# Notebook: fitting a helical minibinder to a DUF4325 domain

The target site poses a mixed chemical problem. Its middle is greasy, built from valine, leucine, isoleucine and phenylalanine side chains, while its rim is crowded with acids. A binder has to bury nonpolar surface in the middle and still offer suitable partners to the charge around it.

Target, a DUF4325 domain-containing protein from Spiribacter: MTSAIKPEGSDLASRATGAALRESIEQSARDDGLATVDLSGVQTLAESFADEAFGVLALRHGVDWVVEHVEFHGASEAVLTTIARVIDRRYPVEVA

Starting design, a 90-residue minibinder: MAAAAAGEDELGDEEGRAEARLEFIPLIWKQFILKSEINLLKEEYEELSASGELTEEEQAEFEEHLRELEEMFKEYREERRKLREAAEAQ

The predicted pose of the binder on its target:
Amino acid sequence: MTSAIKPEGSDLASRATGAALRESIEQSARDDGLATVDLSGVQTLAESFADEAFGVLALRHGVDWVVEHVEFHGASEAVLTTIARVIDRRYPVEVA
Amino acid sequence: MAAAAAGEDELGDEEGRAEARLEFIPLIWKQFILKSEINLLKEEYEELSASGELTEEEQAEFEEHLRELEEMFKEYREERRKLREAAEAQ
Repeated sequence: MTSAIKPEGSDLASRATGAALRESIEQSARDDGLATVDLSGVQTLAESFADEAFGVLALRHGVDWVVEHVEFHGASEAVLTTIARVIDRRYPVEVA
Repeated sequence: MAAAAAGEDELGDEEGRAEARLEFIPLIWKQFILKSEINLLKEEYEELSASGELTEEEQAEFEEHLRELEEMFKEYREERRKLREAAEAQ
């Protein structure tokens, strides 16, 4: 089992905590080529937390980077759907 | 505070984009699930291979299973890219 990043608490709701998770993910990806995020026990994942942690990752690095460098352990379908939704939101298709 | 860098630049054609987003979202989380499965299988394979416990037949079965999962990951990526390209072409 790799060293996993486990955010504190079962109700992840703050942008500050989301930004801290994002920084840990970027560090692990730089150091190990993969960030493992343990979301077991997470009951709710606020959109603002998810956007700051994963949406901004997709904005900065692209969706392909996120799906290739981040793995989730123990995440429910509802949690993964929220993560995918914020990633989708940051990957707009509009061309002016 | 005005650095709310989350864009407020949503584009307005809500119905067409909502449908594309519904298809895009399942593909993303399926890729996350597959990534976990692929990594777990690779770890199992490396452990068994290092111990010398795999026959050639068992090794081929692991490699085929891994190839199948990686192909599914690629299929989801390709479908996701097609959805993006279709939306950009509209």

Everything below, structures and outcomes alike, is computed; nothing has been measured in an assay.

On the target, Val63, Val66, Val67, Phe72, Leu80, Ile83, Ala84 and Ile87 supply the nonpolar surface. Asp64, Glu68, Glu71, Asp88 and Glu94 supply the negative charge. The binder lays two helices across them. In helix 1, binder Phe32 sits against target Val66, Val67, Phe72 and Ile87, flanked by Ile25, Ile28, Gln31 and Lys35. In helix 2, binder Arg77, Arg80 and Arg81 pair with target Asp64 and Glu68. Each variant below is built on the current lead, which at first is the starting design.

## 1. p.Ile33Thr and p.Glu88Ala

Binder Ile33, in helix 1, rests on target Leu80. Binder Glu88, near the end of helix 2, only brushes target Val93. The paired mutations are predicted to make binding no different, so neither is carried forward. Thr33 keeps a faint contact with Leu80, and Ala88 still grazes Val93. Binder Arg84 gains a salt bridge to target Asp88. Both original side chains probably sit too near the edge to matter much.

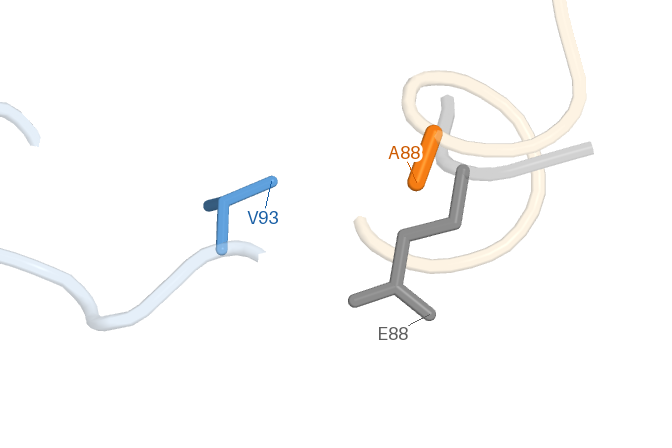
Close-up of p.Glu88Ala by target Val93, with the old side chain gray, the new one orange and the target's residues blue. In every panel, a dashed line is a polar contact in that particular model; only those that persist from model to model count as bonds in the text.

## 2. p.Arg17Tyr, p.Ile28Val and p.Ser36Pro

All three positions lie in helix 1. Arg17 has no steady target contact, Ile28 sits on target Ala84, and the Ser36 side chain hydrogen-bonds to the backbone of target Phe72. What is modeled in this case is the triple variant, and it appears to leave binding to the target unaffected. The lead is unchanged. Val28 still covers Ala84, a mild trim from one nonpolar side chain to another. Pro36 loses the hydrogen bond but rests against target Glu71, while binder Lys35 gains a salt bridge to target Glu68.

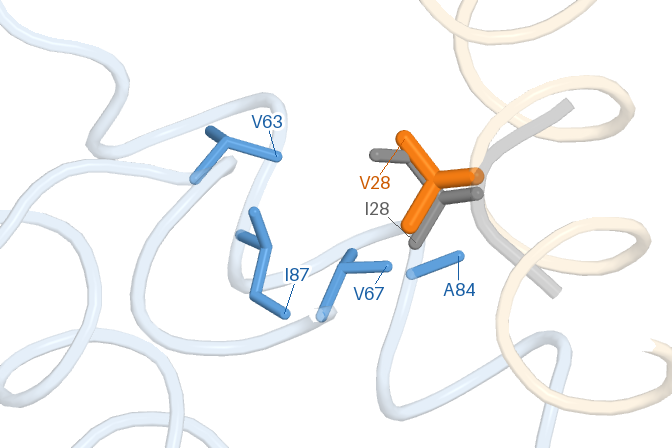
Close-up of p.Ile28Val, with target Val63, Val67, Ala84 and Ile87.

## 3. p.Gly7Glu, p.Lys35Ile and p.Ser36Asn

Gly7 is in a loop away from the target. Lys35 lies along target Glu68 and hydrogen-bonds to its backbone; Ser36 again holds the backbone of target Phe72. If these three mutations are made, the binder is predicted to bind the target much worse. They are dropped. The model has no trustworthy placement for the variant, so there are no new contacts to read. Replacing a positive lysine with isoleucine beside acidic Glu68 is a plausible cause, though the other two changes share the suspicion.

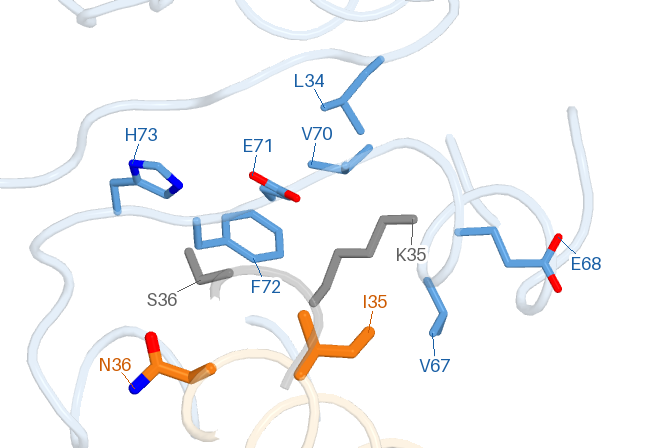
Close-up of p.Lys35Ile and p.Ser36Asn, with target Leu34, Val67, Glu68, Val70, Glu71, Phe72 and His73.

## 4. p.Phe24Ile, p.Ile25Phe and p.Glu88Met

Binder Phe24 lies against target Asp88 and Tyr91, and its neighbor Ile25 against target Ala84 and Arg85. Glu88 grazes Val93. Consider the three mutations together: relative to the current lead, the predicted affinity of this binder for the target is neither raised nor lowered. None is kept. Ile24 retains Tyr91 but leaves Asp88, Phe25 extends to target Thr81, and Met88 merely grazes target Pro92. The first two mutations swap an aromatic and an aliphatic side chain between adjacent positions, so the nonpolar character is largely conserved.

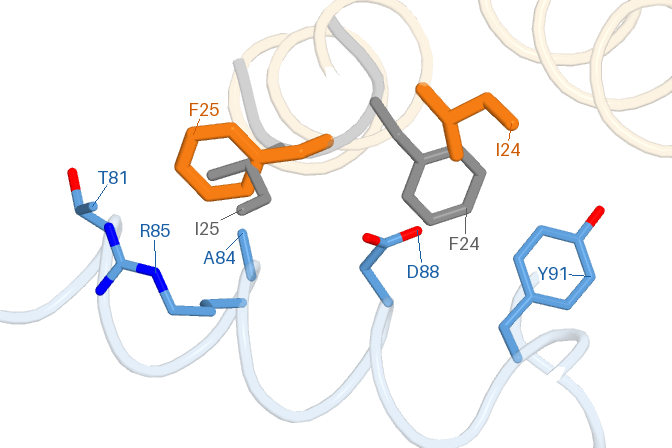
Close-up of p.Ile25Phe and p.Phe24Ile, with target Thr81, Ala84, Arg85, Asp88 and Tyr91.

## 5. p.Gln31Val, p.Arg84Tyr and p.Glu88Trp

Gln31, in helix 1, covers target Val67. Arg84, in helix 2, stacks against and hydrogen-bonds to target Tyr91, and Glu88 has its usual slight touch on Val93. These mutations are predicted to make binding much weaker, and the lead stands. The modeled pose is too uncertain to show what replaces the old contacts. Removing Arg84 takes a positive charge from an acidic neighborhood, which may contribute, but the variant cannot separate that from the changes at 31 and 88.

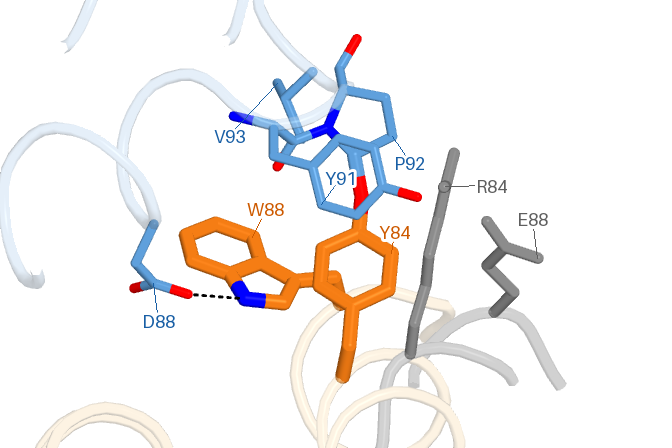
Close-up of p.Arg84Tyr and p.Glu88Trp, with target Asp88, Tyr91, Pro92 and Val93.

## 6. p.Ile28Tyr, p.Gln31Ile and p.Ala87Ser

Ile28 sits on target Ala84 and Gln31 on target Val67, one helical turn apart. Ala87, in helix 2, has no steady contact. What is modeled in this case is all three mutations, and the variant appears to impair binding to the target severely. It is set aside, again without a reliable pose. Tyrosine is much bulkier than isoleucine and may not fit over Ala84; Gln31 changes at the same time, so this remains a guess.

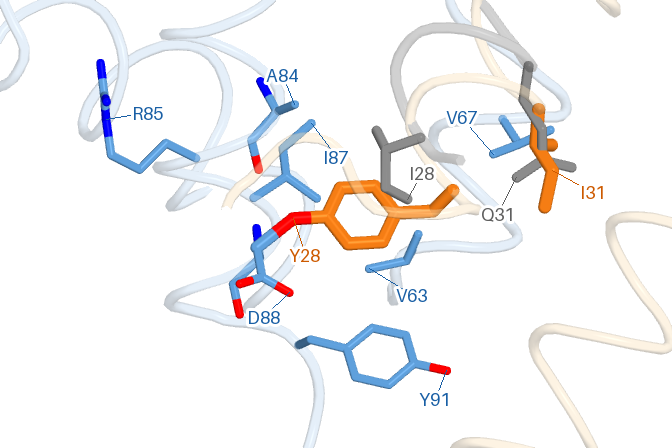
Close-up of p.Ile28Tyr and p.Gln31Ile, with target Val63, Val67, Ala84, Arg85, Ile87, Asp88 and Tyr91.

## 7. p.Trp29Ala and p.Asn39Gly

Binder Trp29 leans on target Glu77 and Leu80 at one side of helix 1. Asn39, further along, hydrogen-bonds to target Glu71. If both mutations are made, the binder is predicted to bind the target better. Both are carried forward in a new lead. Ala29 only skims Leu80 and Ala84, and Gly39 lightly meets Glu71. Meanwhile binder Phe32 reaches target Ile83, and Lys35 now also lies against Glu71. Removing the large tryptophan may let neighbors settle closer, but the gain belongs to the pair.

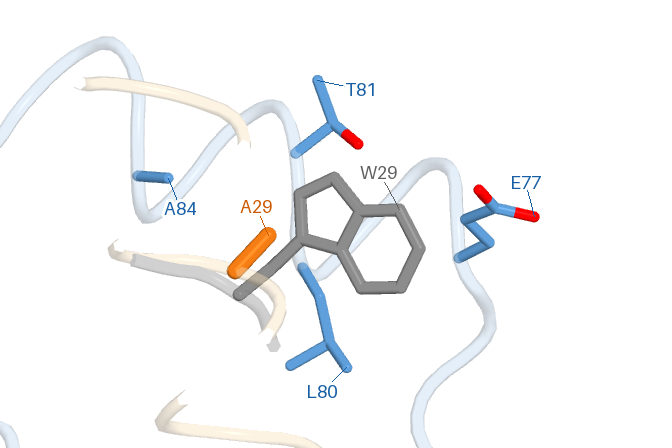
Close-up of p.Trp29Ala, with target Glu77, Leu80, Thr81 and Ala84.

## 8. p.Arg21Asn and p.Gln31Phe

Arg21, early in helix 1, forms a salt bridge with target Asp88. Gln31 covers target Val67. Consider both mutations: relative to the current lead, the predicted affinity of this binder for the target is sharply lowered. Neither is adopted. Asn21 loses its target contact, while Phe31 still meets Val67. The whole pose shifts, and binder Phe32 loses Val66 and Ile83. Loss of the charge pair with Asp88 and the larger side chain at 31 are both candidates.

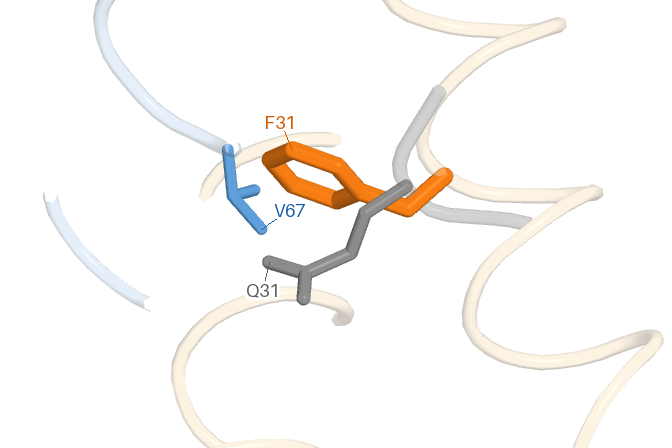
Close-up of p.Gln31Phe at target Val67.

## 9. p.Gln31Val, p.Lys35Phe and p.Arg84Trp

Gln31 rests on target Val67. Lys35 lies along target Glu68 and Glu71, with a hydrogen bond to the Glu68 backbone. In this lead, Arg84 sits against target Pro92. The three mutations are predicted to make binding much weaker, so the lead does not change. No dependable pose emerges. Two positive charges disappear from a site rich in acids, a likely problem, although the change at Gln31 is present as well.

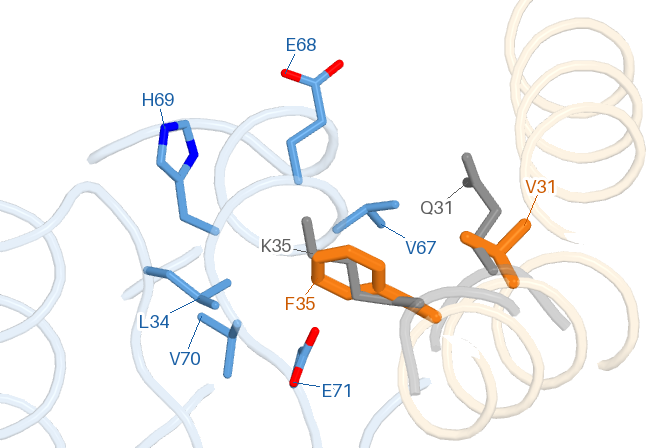
Close-up of p.Lys35Phe and p.Gln31Val, with target Leu34, Val67, Glu68, His69, Val70 and Glu71.

## 10. p.Glu88Asn

Binder Glu88 has only a light touch on target Glu94, an acid facing an acid. What is modeled in this case is the single mutation p.Glu88Asn, and it appears to leave binding to the target unaffected. It is not kept. Asn88 settles against target Val93, binder Arg80 meets target Val63, and Arg84 hydrogen-bonds to target Tyr91. These extra contacts bring no predicted gain, and the contacts do not explain why.

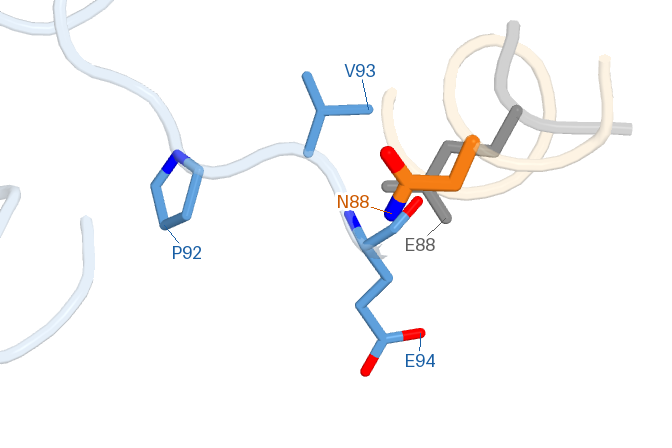
Close-up of p.Glu88Asn, with target Pro92, Val93 and Glu94.

## 11. p.Phe24His

Binder Phe24 sits against target Asp88, a nonpolar ring beside a charged acid. If p.Phe24His is made, the binder is predicted to bind the target better. The mutation joins the lead. His24 hydrogen-bonds to Asp88, and binder Arg80 also reaches target Val63. Histidine keeps an aromatic ring while adding polarity, which probably suits the acid better than phenylalanine does. As the only change, it can take the credit.

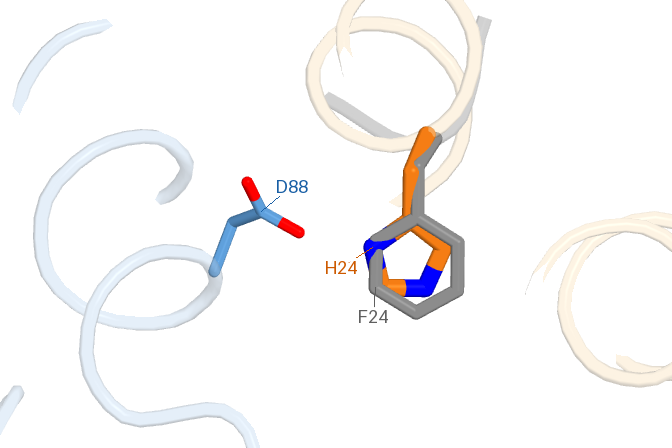
Close-up of p.Phe24His at target Asp88.

## 12. p.Gln31Glu

Gln31 covers target Val67. Consider p.Gln31Glu alone: relative to the current lead, the predicted affinity of this binder for the target is lowered. The glutamine stays. Glu31 still rests on Val67, but binder Phe32 loses target Ile83 and Phe73 loses target Glu68; a salt bridge from binder Arg81 to target Asp64 does not make up for it. The two side chains are close in size, so the added negative charge is the likely fault in an already acidic site.

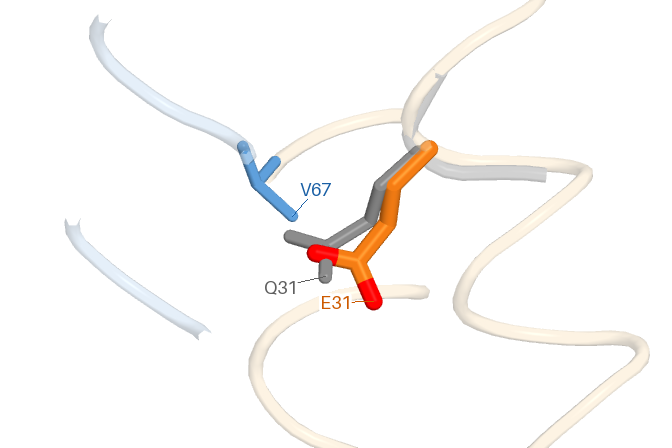
Close-up of p.Gln31Glu at target Val67.

## 13. p.Ser36Gly

In this lead, binder Ser36 makes only slight contact with target Phe72 and His73. The mutation p.Ser36Gly is predicted to make binding no different, and serine remains for now. Gly36 lies lightly along Glu71, Phe72 and His73. With so little contact to lose, the small hydroxyl group is probably dispensable here.

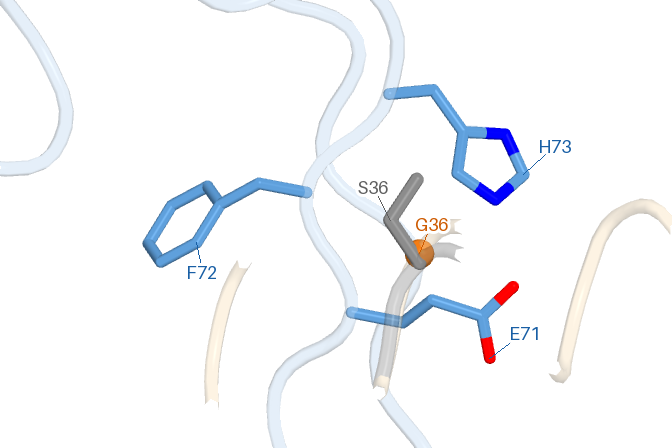
Close-up of p.Ser36Gly, with target Glu71, Phe72 and His73.

## 14. p.Pro26Arg, p.Ile33Thr and p.Arg77Met

Pro26 has no steady target contact, and Ile33 merely skims target Leu80. Arg77, in helix 2, forms a salt bridge with target Glu68. What is modeled in this case is the triple variant, and it appears to enhance binding to the target. All three mutations enter the lead. Arg26 still has no steady contact and Thr33 only grazes Leu80. Met77 gives up the salt bridge but lies across Asp64, Val67 and Glu68. Its flexible nonpolar chain may suit Val67, though the gain cannot be assigned to any one mutation.

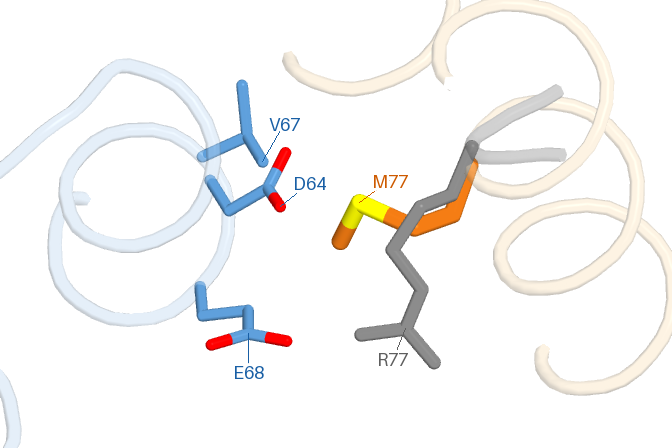
Close-up of p.Arg77Met, with target Asp64, Val67 and Glu68.

## 15. p.Ile28Trp, p.Phe32Asp and p.Glu43Gln

Binder Ile28 rests on target Val63, Ala84 and Asp88. Phe32 is buried among target Val66, Val67, Phe72, Leu80, Ile83 and Ile87. Glu43 touches nothing steadily. If these mutations are made, the binder is predicted to bind the target much worse. The lead is retained, and the variant has no credible pose. Placing a charged aspartate in the greasiest part of the site is the likeliest fault, although the bulky Trp28 may add to it.

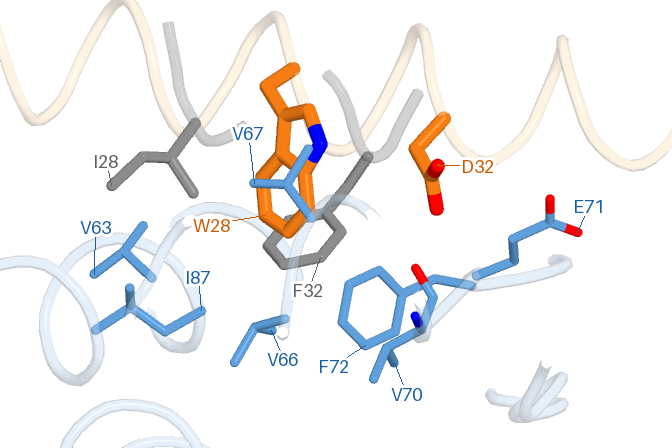
Close-up of p.Phe32Asp and p.Ile28Trp, with target Val63, Val66, Val67, Val70, Glu71, Phe72 and Ile87.

## 16. p.Ile25Val, p.Phe32Ile and p.Arg80Tyr

Ile25 covers target Ala84, Arg85 and Asp88, Phe32 fills the same greasy pocket, and Arg80 forms a salt bridge with target Asp64. Consider the three together: relative to the current lead, the predicted affinity of this binder for the target is neither raised nor lowered. None is adopted. Ile32 keeps only Phe72 and Leu80, and His24 loses its hydrogen bond to Asp88. Tyr80, however, hydrogen-bonds to Asp88 and meets Val63 and Tyr91. These gains may offset the losses.

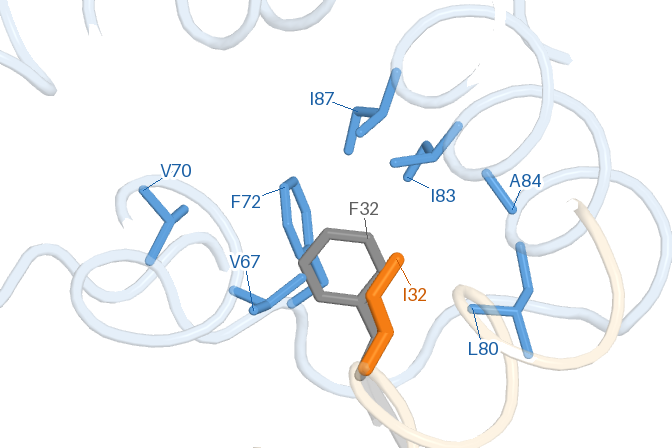
Close-up of p.Phe32Ile, with target Val67, Val70, Phe72, Leu80, Ile83, Ala84 and Ile87.

## 17. p.Gly16Arg, p.Ser36Gly and p.Lys42Arg

All three lie in helix 1. Gly16 and Lys42 have no steady target contact, whereas Ser36 in this lead hydrogen-bonds to the backbone of target Phe72. The three mutations are predicted to make binding stronger, and all are carried forward. Gly36 keeps a light touch on Glu71, Phe72 and His73. Binder His24 now meets target Val93, Lys35 meets Val70, and Leu40 meets His73. Arg16 adds positive charge, which may favor an acidic target even without direct contact, but the variant does not isolate its effect.

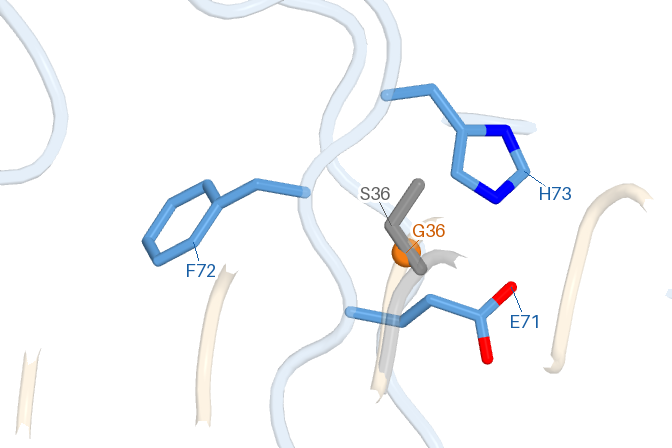
Close-up of p.Ser36Gly in this variant, with target Glu71, Phe72 and His73.

## 18. p.Leu22Glu and p.Ala60Arg

Leu22, in helix 1, and Ala60, in helix 2, both lack steady target contact. What is modeled in this case is the pair, and it appears to leave binding to the target unaffected. The lead stays as it was. Neither new side chain reaches the target, which fits the flat result, though binder Arg21 loses its salt bridge to Asp88 in this model.

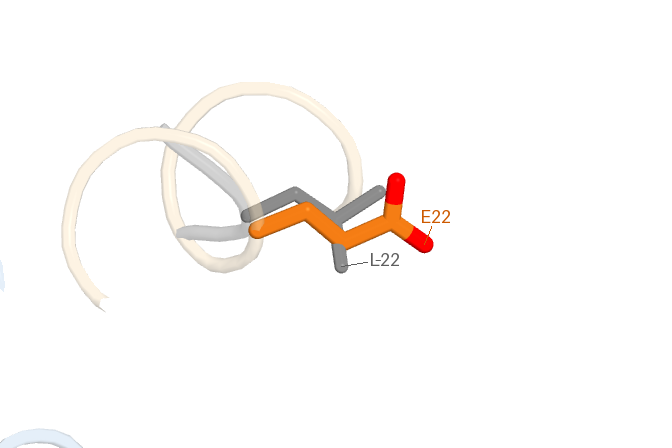
Close-up of p.Leu22Glu, with no target residue near enough to be drawn.

## The final design

The best design is the lead from variant 17, and it is predicted to bind far better than the starting design: MAAAAAGEDELGDEERRAEARLEHIRLIAKQFTLKGEIGLLREEYEELSASGELTEEEQAEFEEHLRELEEMFKEYMEERRKLREAAEAQ

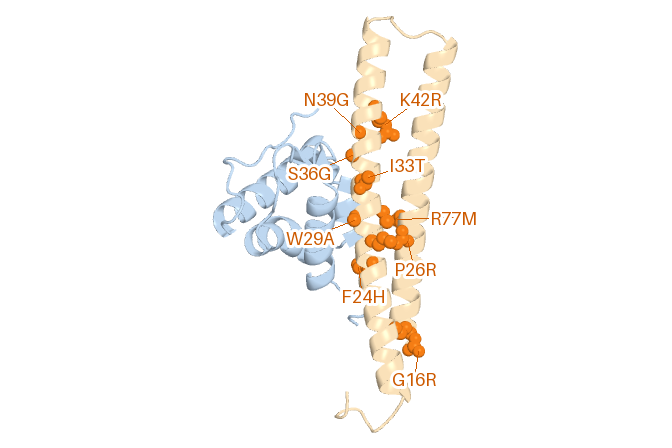
The whole final complex, target pale blue and binder pale orange, with side chains that differ from the start as orange spheres.

## What this target wants from a binder

The predictions favor a nonpolar ridge on helix 1 with polar and positive side chains around it. Phe32 is the center, buried among target Val66, Val67, Phe72, Leu80, Ile83 and Ile87. Isoleucine is tolerated there in combination; aspartate appears in a badly failing variant. Positions 25 and 28 suit nonpolar side chains. Valine is tolerated at both, while tyrosine or tryptophan at 28 occurs only in variants predicted to be much weaker, always with other changes.

Gln31 is best left alone. Glutamate is predicted to hurt by itself, and valine, isoleucine and phenylalanine all appear in strongly weakened combinations. Lys35 should probably stay positive beside Glu68 and Glu71, since both nonpolar replacements come with large losses. Arg21 pairs with Asp88, and His24 adds a hydrogen bond to the same acid, the clearest single gain.

On helix 2, Met77 covers Val67 and its acidic neighbors, while Arg80 pairs with Asp64. Arg84 is worth keeping, though both of its replacements were tested alongside a change at Gln31. Small residues serve well at 29, 36 and 39, and position 88 accepts several side chains. Above all, the predictions advise against adding negative charge at the interface, putting charge into the greasy center, or crowding helix 1 with bulk.